Changing a nanobody against ribosomal protein eL22-like

The target is ribosomal protein eL22-like from Gnathostomata.

Target sequence: MAPKKDKKPKKSTWKFNLDLTHAVEDGIFDSGNFEQFLREKVKVNGKTGNLGNVVHIERFKNKIIVVSEKQFSKRYLKYLTKKYLKKNNLRDWLRVVASDKETYELRYFQISQDEDESESED

Starting nanobody, numbered sequentially rather than by an antibody scheme: QLQLVESGGGLVQAGGSMRLSCAASRNLRGYVVGWHRQAPGKQRELVAKILSGFPNYADSVKGRFTISRDNTKNTVYLQMNSLKVEDTAVYYCAARRAGGSDYYWGQGTQVTVSS

Computed backbone of the complex, before any changes:
Amino acid sequence: MAPKKDKKPKKSTWKFNLDLTHAVEDGIFDSGNFEQFLREKVKVNGKTGNLGNVVHIERFKNKIIVVSEKQFSKRYLKYLTKKYLKKNNLRDWLRVVASDKETYELRYFQISQDEDESESED
Amino acid sequence: QLQLVESGGGLVQAGGSMRLSCAASRNLRGYVVGWHRQAPGKQRELVAKILSGFPNYADSVKGRFTISRDNTKNTVYLQMNSLKVEDTAVYYCAARRAGGSDYYWGQGTQVTVSS
């Protein structure tokens, strides 16, 4: 048995989430437009527009859920999300950050350290 | 501490136009800034908001109102066109940090649309 070289993904389903909540609630991000972008850009067997029954993309409560019946990497989802942010001039504002093993979220680039007191004035 | 001061309100005939201004005491980078309104006997409602040049509007004002900001003047504007009597309200400027929940509010400016 040579399991190292086995393409053993009898793990038949890959599921990943994108949490868009803050960006959508702040009005800077159009989750419907992003959902459509993903449907158009996700490649299956090297081709875009080829989701068929293999990749399911849905939008629920400001989250995007991607379920794939073929191997689909979390990193690929991050790549496509960054591409969308660049296309829409959002890269200065939003970062794609892992929040757990199956979830990315959009996080504001400078929000966590911003001082609201007079420091920015001096 | 962020202070917001509205101006530009007043009386206008239906079909007319008016521009509200909200001057901030500090730079508004990183803030979601918006206009809310409260008509007599009604709850305060969001009218429009803007973050980083990305506006969002209530359905009742889409196509008639435009929110914009001038970062060099720390000022946010609400251009109101095709005004209706039902737009009569006190308009409040409000700001919060992006991703946050704590609002700073102005004192409000009265807009009255007469038929």

Every structure and outcome here is a computed prediction, and none is an experimental measurement.

Placed in the starting nanobody, G30R and S52D shift predicted binding favorably. In CDR1, G30 only grazes target W93, whereas the long arginine side chain packs against target I111. In CDR2, aspartate keeps the hydrogen bond and packing that S52 makes with target W93. The added reach at position 30 is a plausible source of the gain, but the two changes are not tested apart. This design becomes the parent, the best so far and the base for further changes.

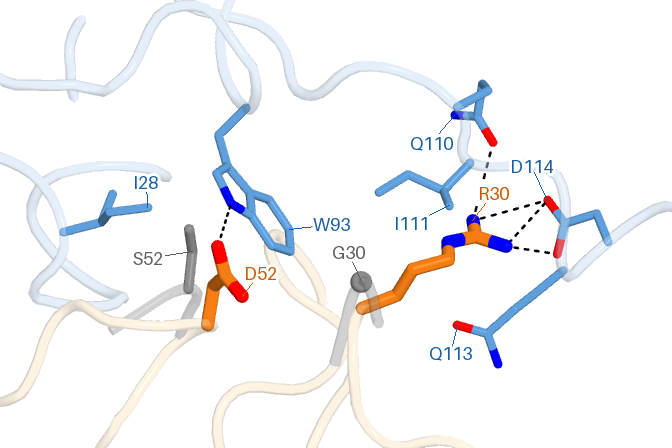
G30R and S52D near target W93 and I111, with old side chains gray, new ones orange and target residues blue. Throughout, dashed lines are the polar contacts of just the one model drawn; the description keeps to bonds found in a majority of the models.

With R29Y, D52G and G100R, engagement with the target likely intensifies. Tyrosine takes over from arginine against target W93, and an aromatic ring may be a good partner for that tryptophan. Glycine at 52 gives up the hydrogen bond to W93 and nearly all contact with it, so the bond appears dispensable in this combination. Position 100 in CDR3 has no lasting contact before or after. All three changes pass into the new parent.

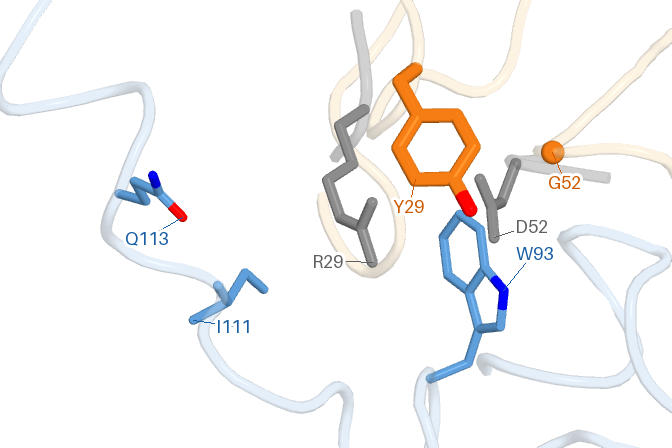
R29Y and D52G with target W93, I111 and Q113.

If the parent is given R30F, R100E and Y103L, it is predicted to bind worse. R30 lies against target W93 in this parent, and phenylalanine keeps that contact while adding target Q110. Positions 100 and 103 make no stable contact in either form, so the contacts do not explain the decline. The binder does become more negative, which may be unhelpful near the target's acidic tail. The parent is kept.

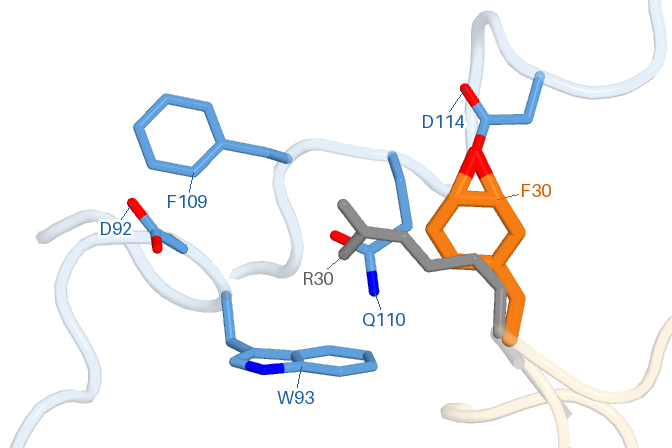
R30F with target W93, F109 and Q110.

For R30F paired with D102P, the computed verdict is destabilizing for binding. Phenylalanine now touches target I111 and D114 as well as W93, and binder R26 gains a salt bridge to target E117. Position 102 holds no steady contact with either side chain. Proline may strain CDR3, or the loss of arginine may matter, but either way a longer list of contacts does not guarantee a better design. Neither change is kept.

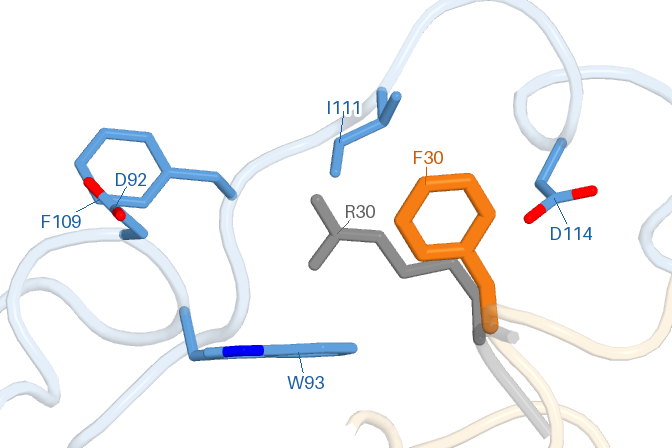
R30F with target W93, I111 and D114.

Y31H and R96K, placed in the parent, move predicted binding in a favorable direction. Neither tyrosine nor histidine at CDR1 position 31 settles against the target. In CDR3, lysine preserves the salt bridge that arginine makes with target D26, so either positive side chain can pair with this carboxylate. The contacts offer no clear reason for the gain. Both changes are carried into the new parent.

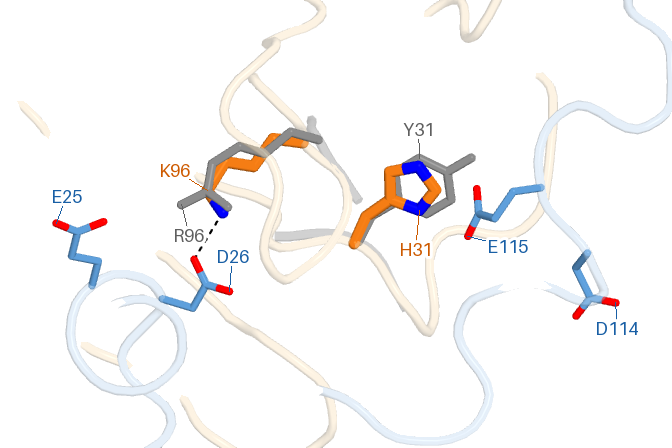
R96K and Y31H with target E25, D26, D114 and E115.

The L51Q and N56D design's engagement is expected to fade sharply. In the parent's CDR2, L51 sits among target I28, W93 and Y108, while N56 rests on target G27 and hydrogen bonds to its backbone. The variant cannot be placed reliably on the target, so its contacts are unknown. A polar amide probably suits the leucine's hydrophobic surroundings poorly, and aspartate lacks the hydrogen bond donor of asparagine. The parent stands.

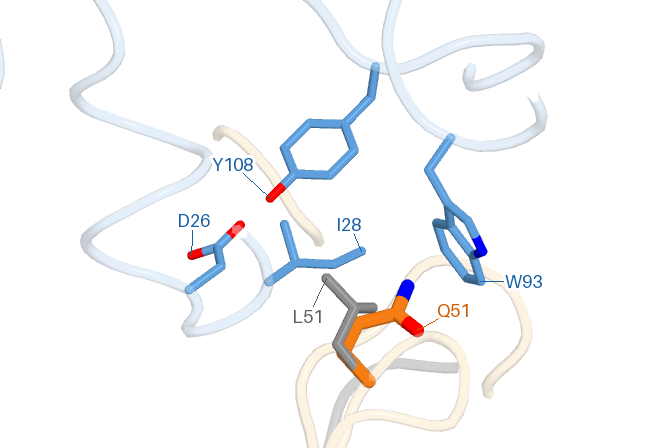
L51Q, laid onto the parent's pose, with target I28, W93 and Y108.

Given G52S and G99A, the binder will likely bind the target worse. Serine restores the hydrogen bond and packing with target W93. Alanine keeps the backbone hydrogen bond from position 99 to target D26 and adds contact with target H22 and Y108. These apparent gains do not account for the result. Glycine allows backbone shapes and close approaches that other residues do not, and one or both loops may benefit from that. Both glycines stay.

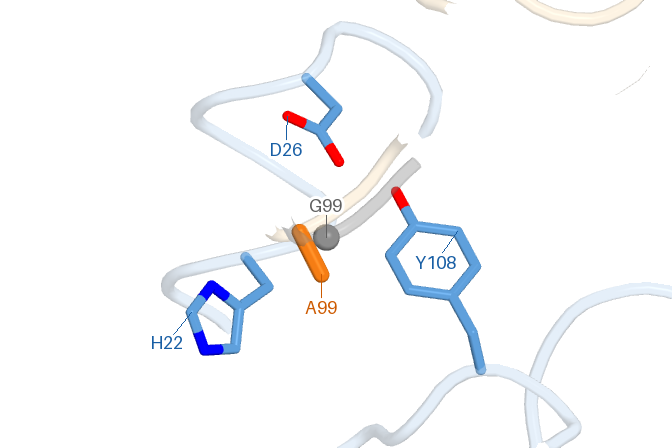
G99A with target H22, D26 and Y108.

The combination of R26K, R97T and A98P is predicted to destabilize binding. Threonine loses the salt bridge between R97 and target D116, and lysine at 26 loses a faint touch on target S118. Proline still lies against target Y108, as alanine does, and binder K49 picks up packing on target D26. The missing charge pair is the most visible cost, although a stiffer CDR3 could also contribute. The changes are dropped.

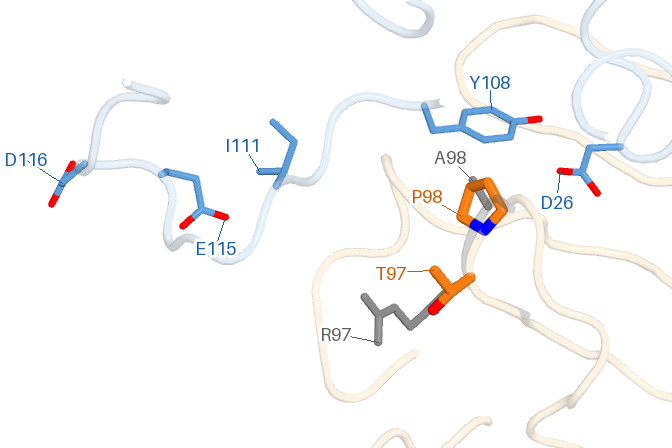
A98P and R97T with target Y108, E115 and D116.

Putting R26K and G99R into the parent shifts modelled binding very unfavorably. Binder R26 only brushes target S118, while the backbone of G99 hydrogen bonds to target D26. No dependable bound structure emerges for the variant. A backbone held so near the target may leave too little room for arginine, which would fit the milder decline of the design carrying alanine there. The parent is unchanged.

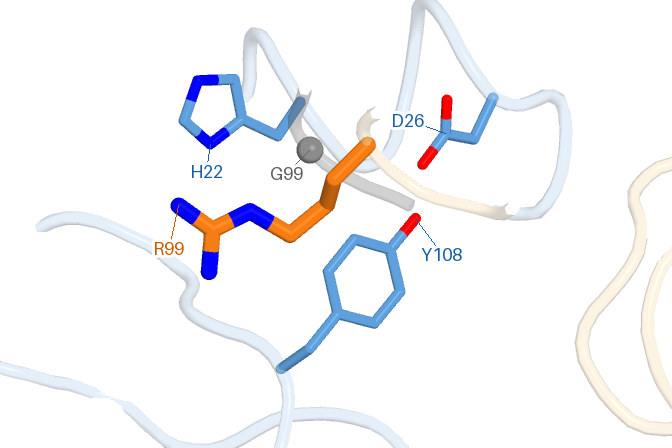
G99R with target H22, D26 and Y108.

With Y29M, R30W and R97N, engagement likely remains steady. Methionine largely loses the tyrosine's contact with target W93, and asparagine trades the salt bridge to target D116 for a glancing contact with D114. Meanwhile, tryptophan at 30 spreads across target W93, Y108, F109 and Q110. Its broad ring may offset the losses, so a neutral result need not mean that each change is neutral. The design does not replace the parent.

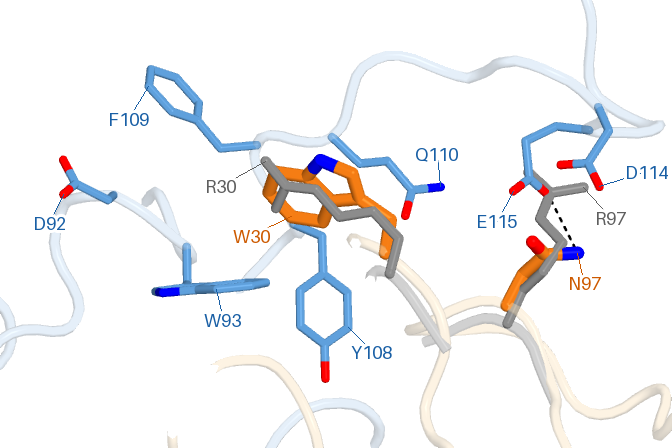
R30W and R97N with target W93, Y108, F109, Q110 and D114.

If the binder receives Y29R and F54P, it is expected to bind far worse. F54 in CDR2 covers target I28 and L90, but proline leaves them and only skims target G27. Arginine at 29 hardly reaches target W93, and the binder shifts its position on the target. Since earlier parents accommodate R29, suspicion falls mainly on proline, which removes a large hydrophobic surface and constrains the backbone. Neither change goes forward.

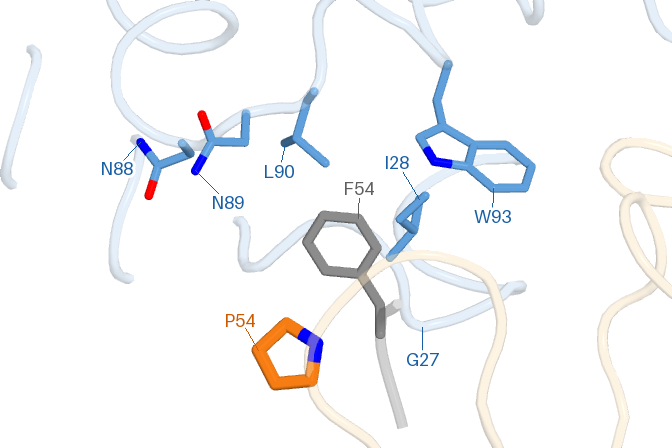
F54P with target G27, I28 and L90.

For K49Y with F54L, the prediction is strongly destabilizing for binding. K49 in CDR2 donates a hydrogen bond to the backbone of target E25. Tyrosine loses it and leans on target G27, where binder N56 no longer packs. Leucine at 54 keeps target I28 but loses L90, suggesting that this patch needs the reach of a ring as well as hydrophobicity. The cost cannot be divided between the changes, and the parent stays.

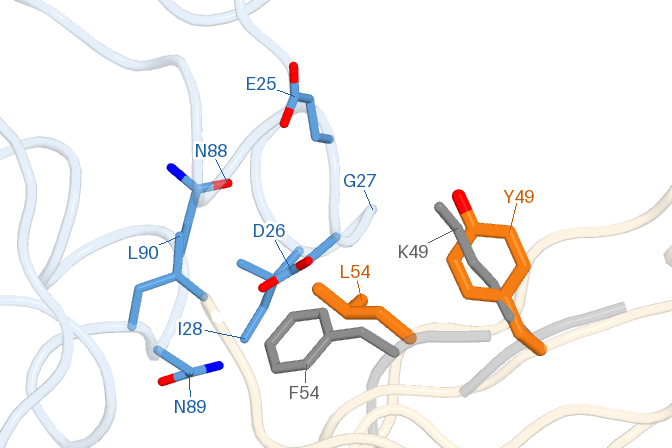
F54L and K49Y with target E25, G27, I28 and L90.

R30F, H31Y and K96R together shift predicted binding unfavorably. Phenylalanine contacts target I111 in place of W93, tyrosine just reaches target D116, and arginine maintains the salt bridge to target D26. The changes at 31 and 96 undo an earlier favorable pair, which could be enough to explain the decline. Each design containing R30F has fallen behind, but always with other changes present. This one is also set aside.

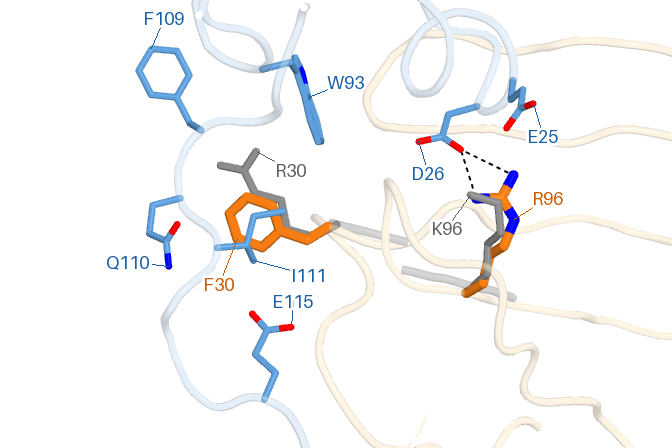
R30F and K96R with target D26, W93 and I111.

Engagement of the V32Q and K49N design likely fades a great deal. Glutamine keeps the valine's packing on target D26 and adds a hydrogen bond to its backbone. Binder R30 also gains a bond to the backbone of target D92, and binder L51 gains contact with D26. The shorter asparagine at 49, however, loses the bond to target E25. The new contacts may not repay that loss, or the cost of burying a polar group at 32. The parent is retained.

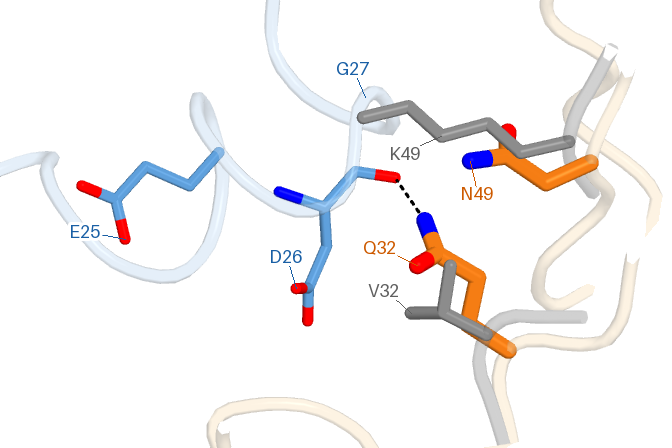
V32Q and K49N with target E25, D26 and G27.

Given K49R and G52M, the binder is predicted to bind far worse. Arginine preserves the hydrogen bond to the backbone of target E25 and adds packing on D26. Methionine lies against target I28 and W93, and binder R30 gains contact with target D114. No lost contact explains so large a drop. Both new side chains are bulkier and may crowd the fit around L51. Neither is adopted.

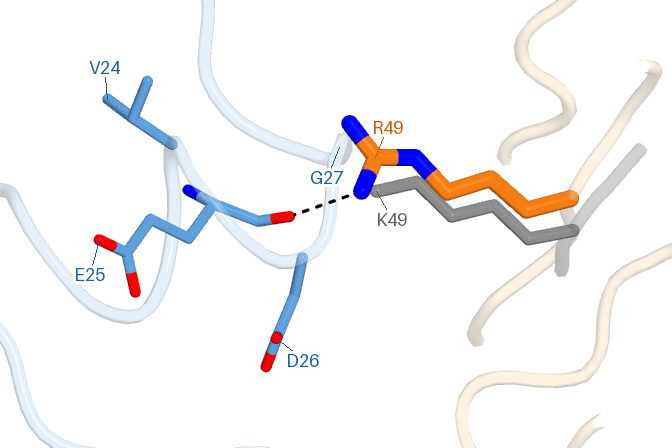
K49R with target E25, D26 and G27.

The computed verdict on R26K, A98G and G99M is a severe loss of binding. In the parent, A98 rests on target Y108, G99 bonds through its backbone to target D26, and R26 is peripheral. The variant's placement is too uncertain to read contacts from. Glycine at 98 removes a packing methyl group, while methionine adds bulk at 99. The result resembles that with G99R and suggests limited space, though both designs also carry R26K. The parent remains.

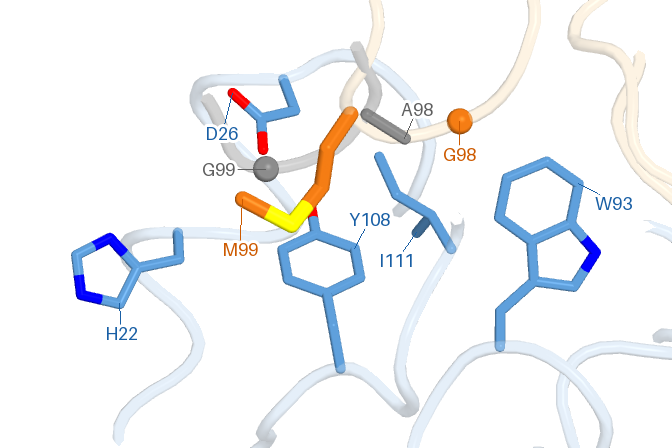
G99M and A98G with target H22, D26 and Y108.

L51S and G52D, introduced into the parent, shift expected binding steeply downward. L51 ordinarily bridges target I28, W93 and Y108, with G52 scarcely touching W93, and the variant has no trustworthy bound arrangement. Aspartate at 52 appears in an earlier improved design, so the likelier problem is serine, which is small and polar for this hydrophobic patch. That reading agrees with the L51Q design. Both changes are discarded.

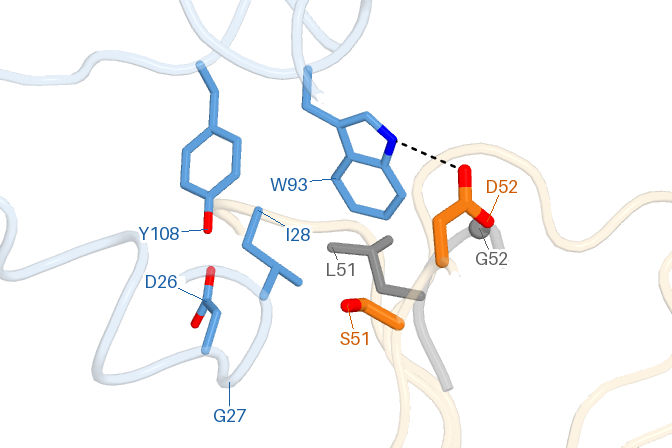
L51S and G52D with target I28, W93 and Y108.

With R26P, G52Y and N56L, engagement likely weakens greatly. Tyrosine settles on target I28, W93 and Y108, the same patch that L51 uses, and binder Y29, R30 and L51 all lose their packing on W93. The large ring appears to displace its neighbors. Leucine at 56 still touches target G27 but loses the hydrogen bond, and proline at 26 makes no lasting contact. The parent is kept.

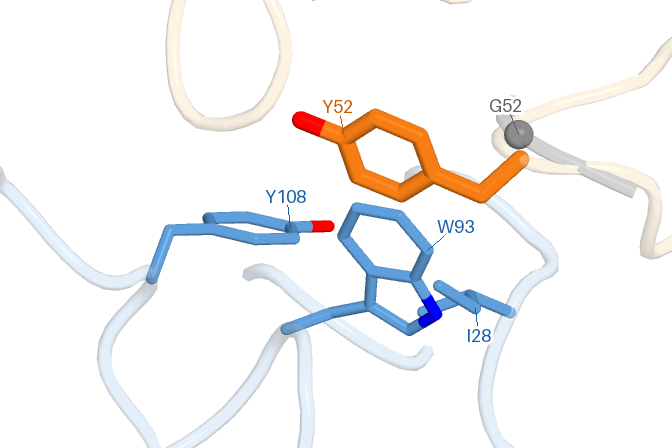
G52Y with target I28, W93 and Y108.

The best design overall is the parent formed by adding Y31H and R96K. It differs from the start by R29Y, G30R, Y31H, S52G, R96K and G100R, and its predicted binding is far better, with moderate confidence in the modelled interface.

Its sequence: QLQLVESGGGLVQAGGSMRLSCAASRNLYRHVVGWHRQAPGKQRELVAKILGGFPNYADSVKGRFTISRDNTKNTVYLQMNSLKVEDTAVYYCAAKRAGRSDYYWGQGTQVTVSS

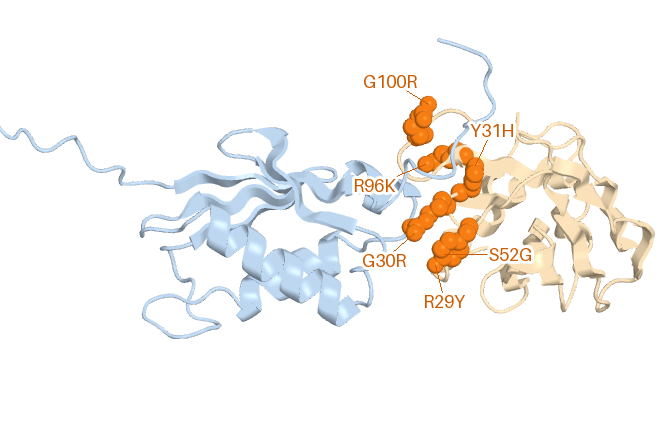
The whole final complex, with the target pale blue, the binder pale orange and side chains that differ from the start as orange spheres.

The predictions favor a binder that covers the target's hydrophobic patch, with leucine at 51 against target I28, W93 and Y108, and phenylalanine at 54 across target I28 and L90. Binder Y29 and R30 add packing on W93, and the small A98 rests on Y108. Around target E25, D26 and G27, they favor well-placed polar groups: lysine at 49 and asparagine at 56 for hydrogen bonds to the target backbone, and a positive side chain at 96 for D26, which also meets binder V32 and the backbone of G99. Arginine at 97 pairs with target D116 in the acidic tail, although a design carrying W30 holds level without it.

The predictions argue against polar residues at 51, smaller residues at 54, replacements for K49, and bulky side chains at 52 or 99, where the best design has glycine. Because the changes come in groups, each of these preferences is an inference. Taken together, they favor preserving the close fit of CDR2 and CDR3 over adding contacts that may crowd it.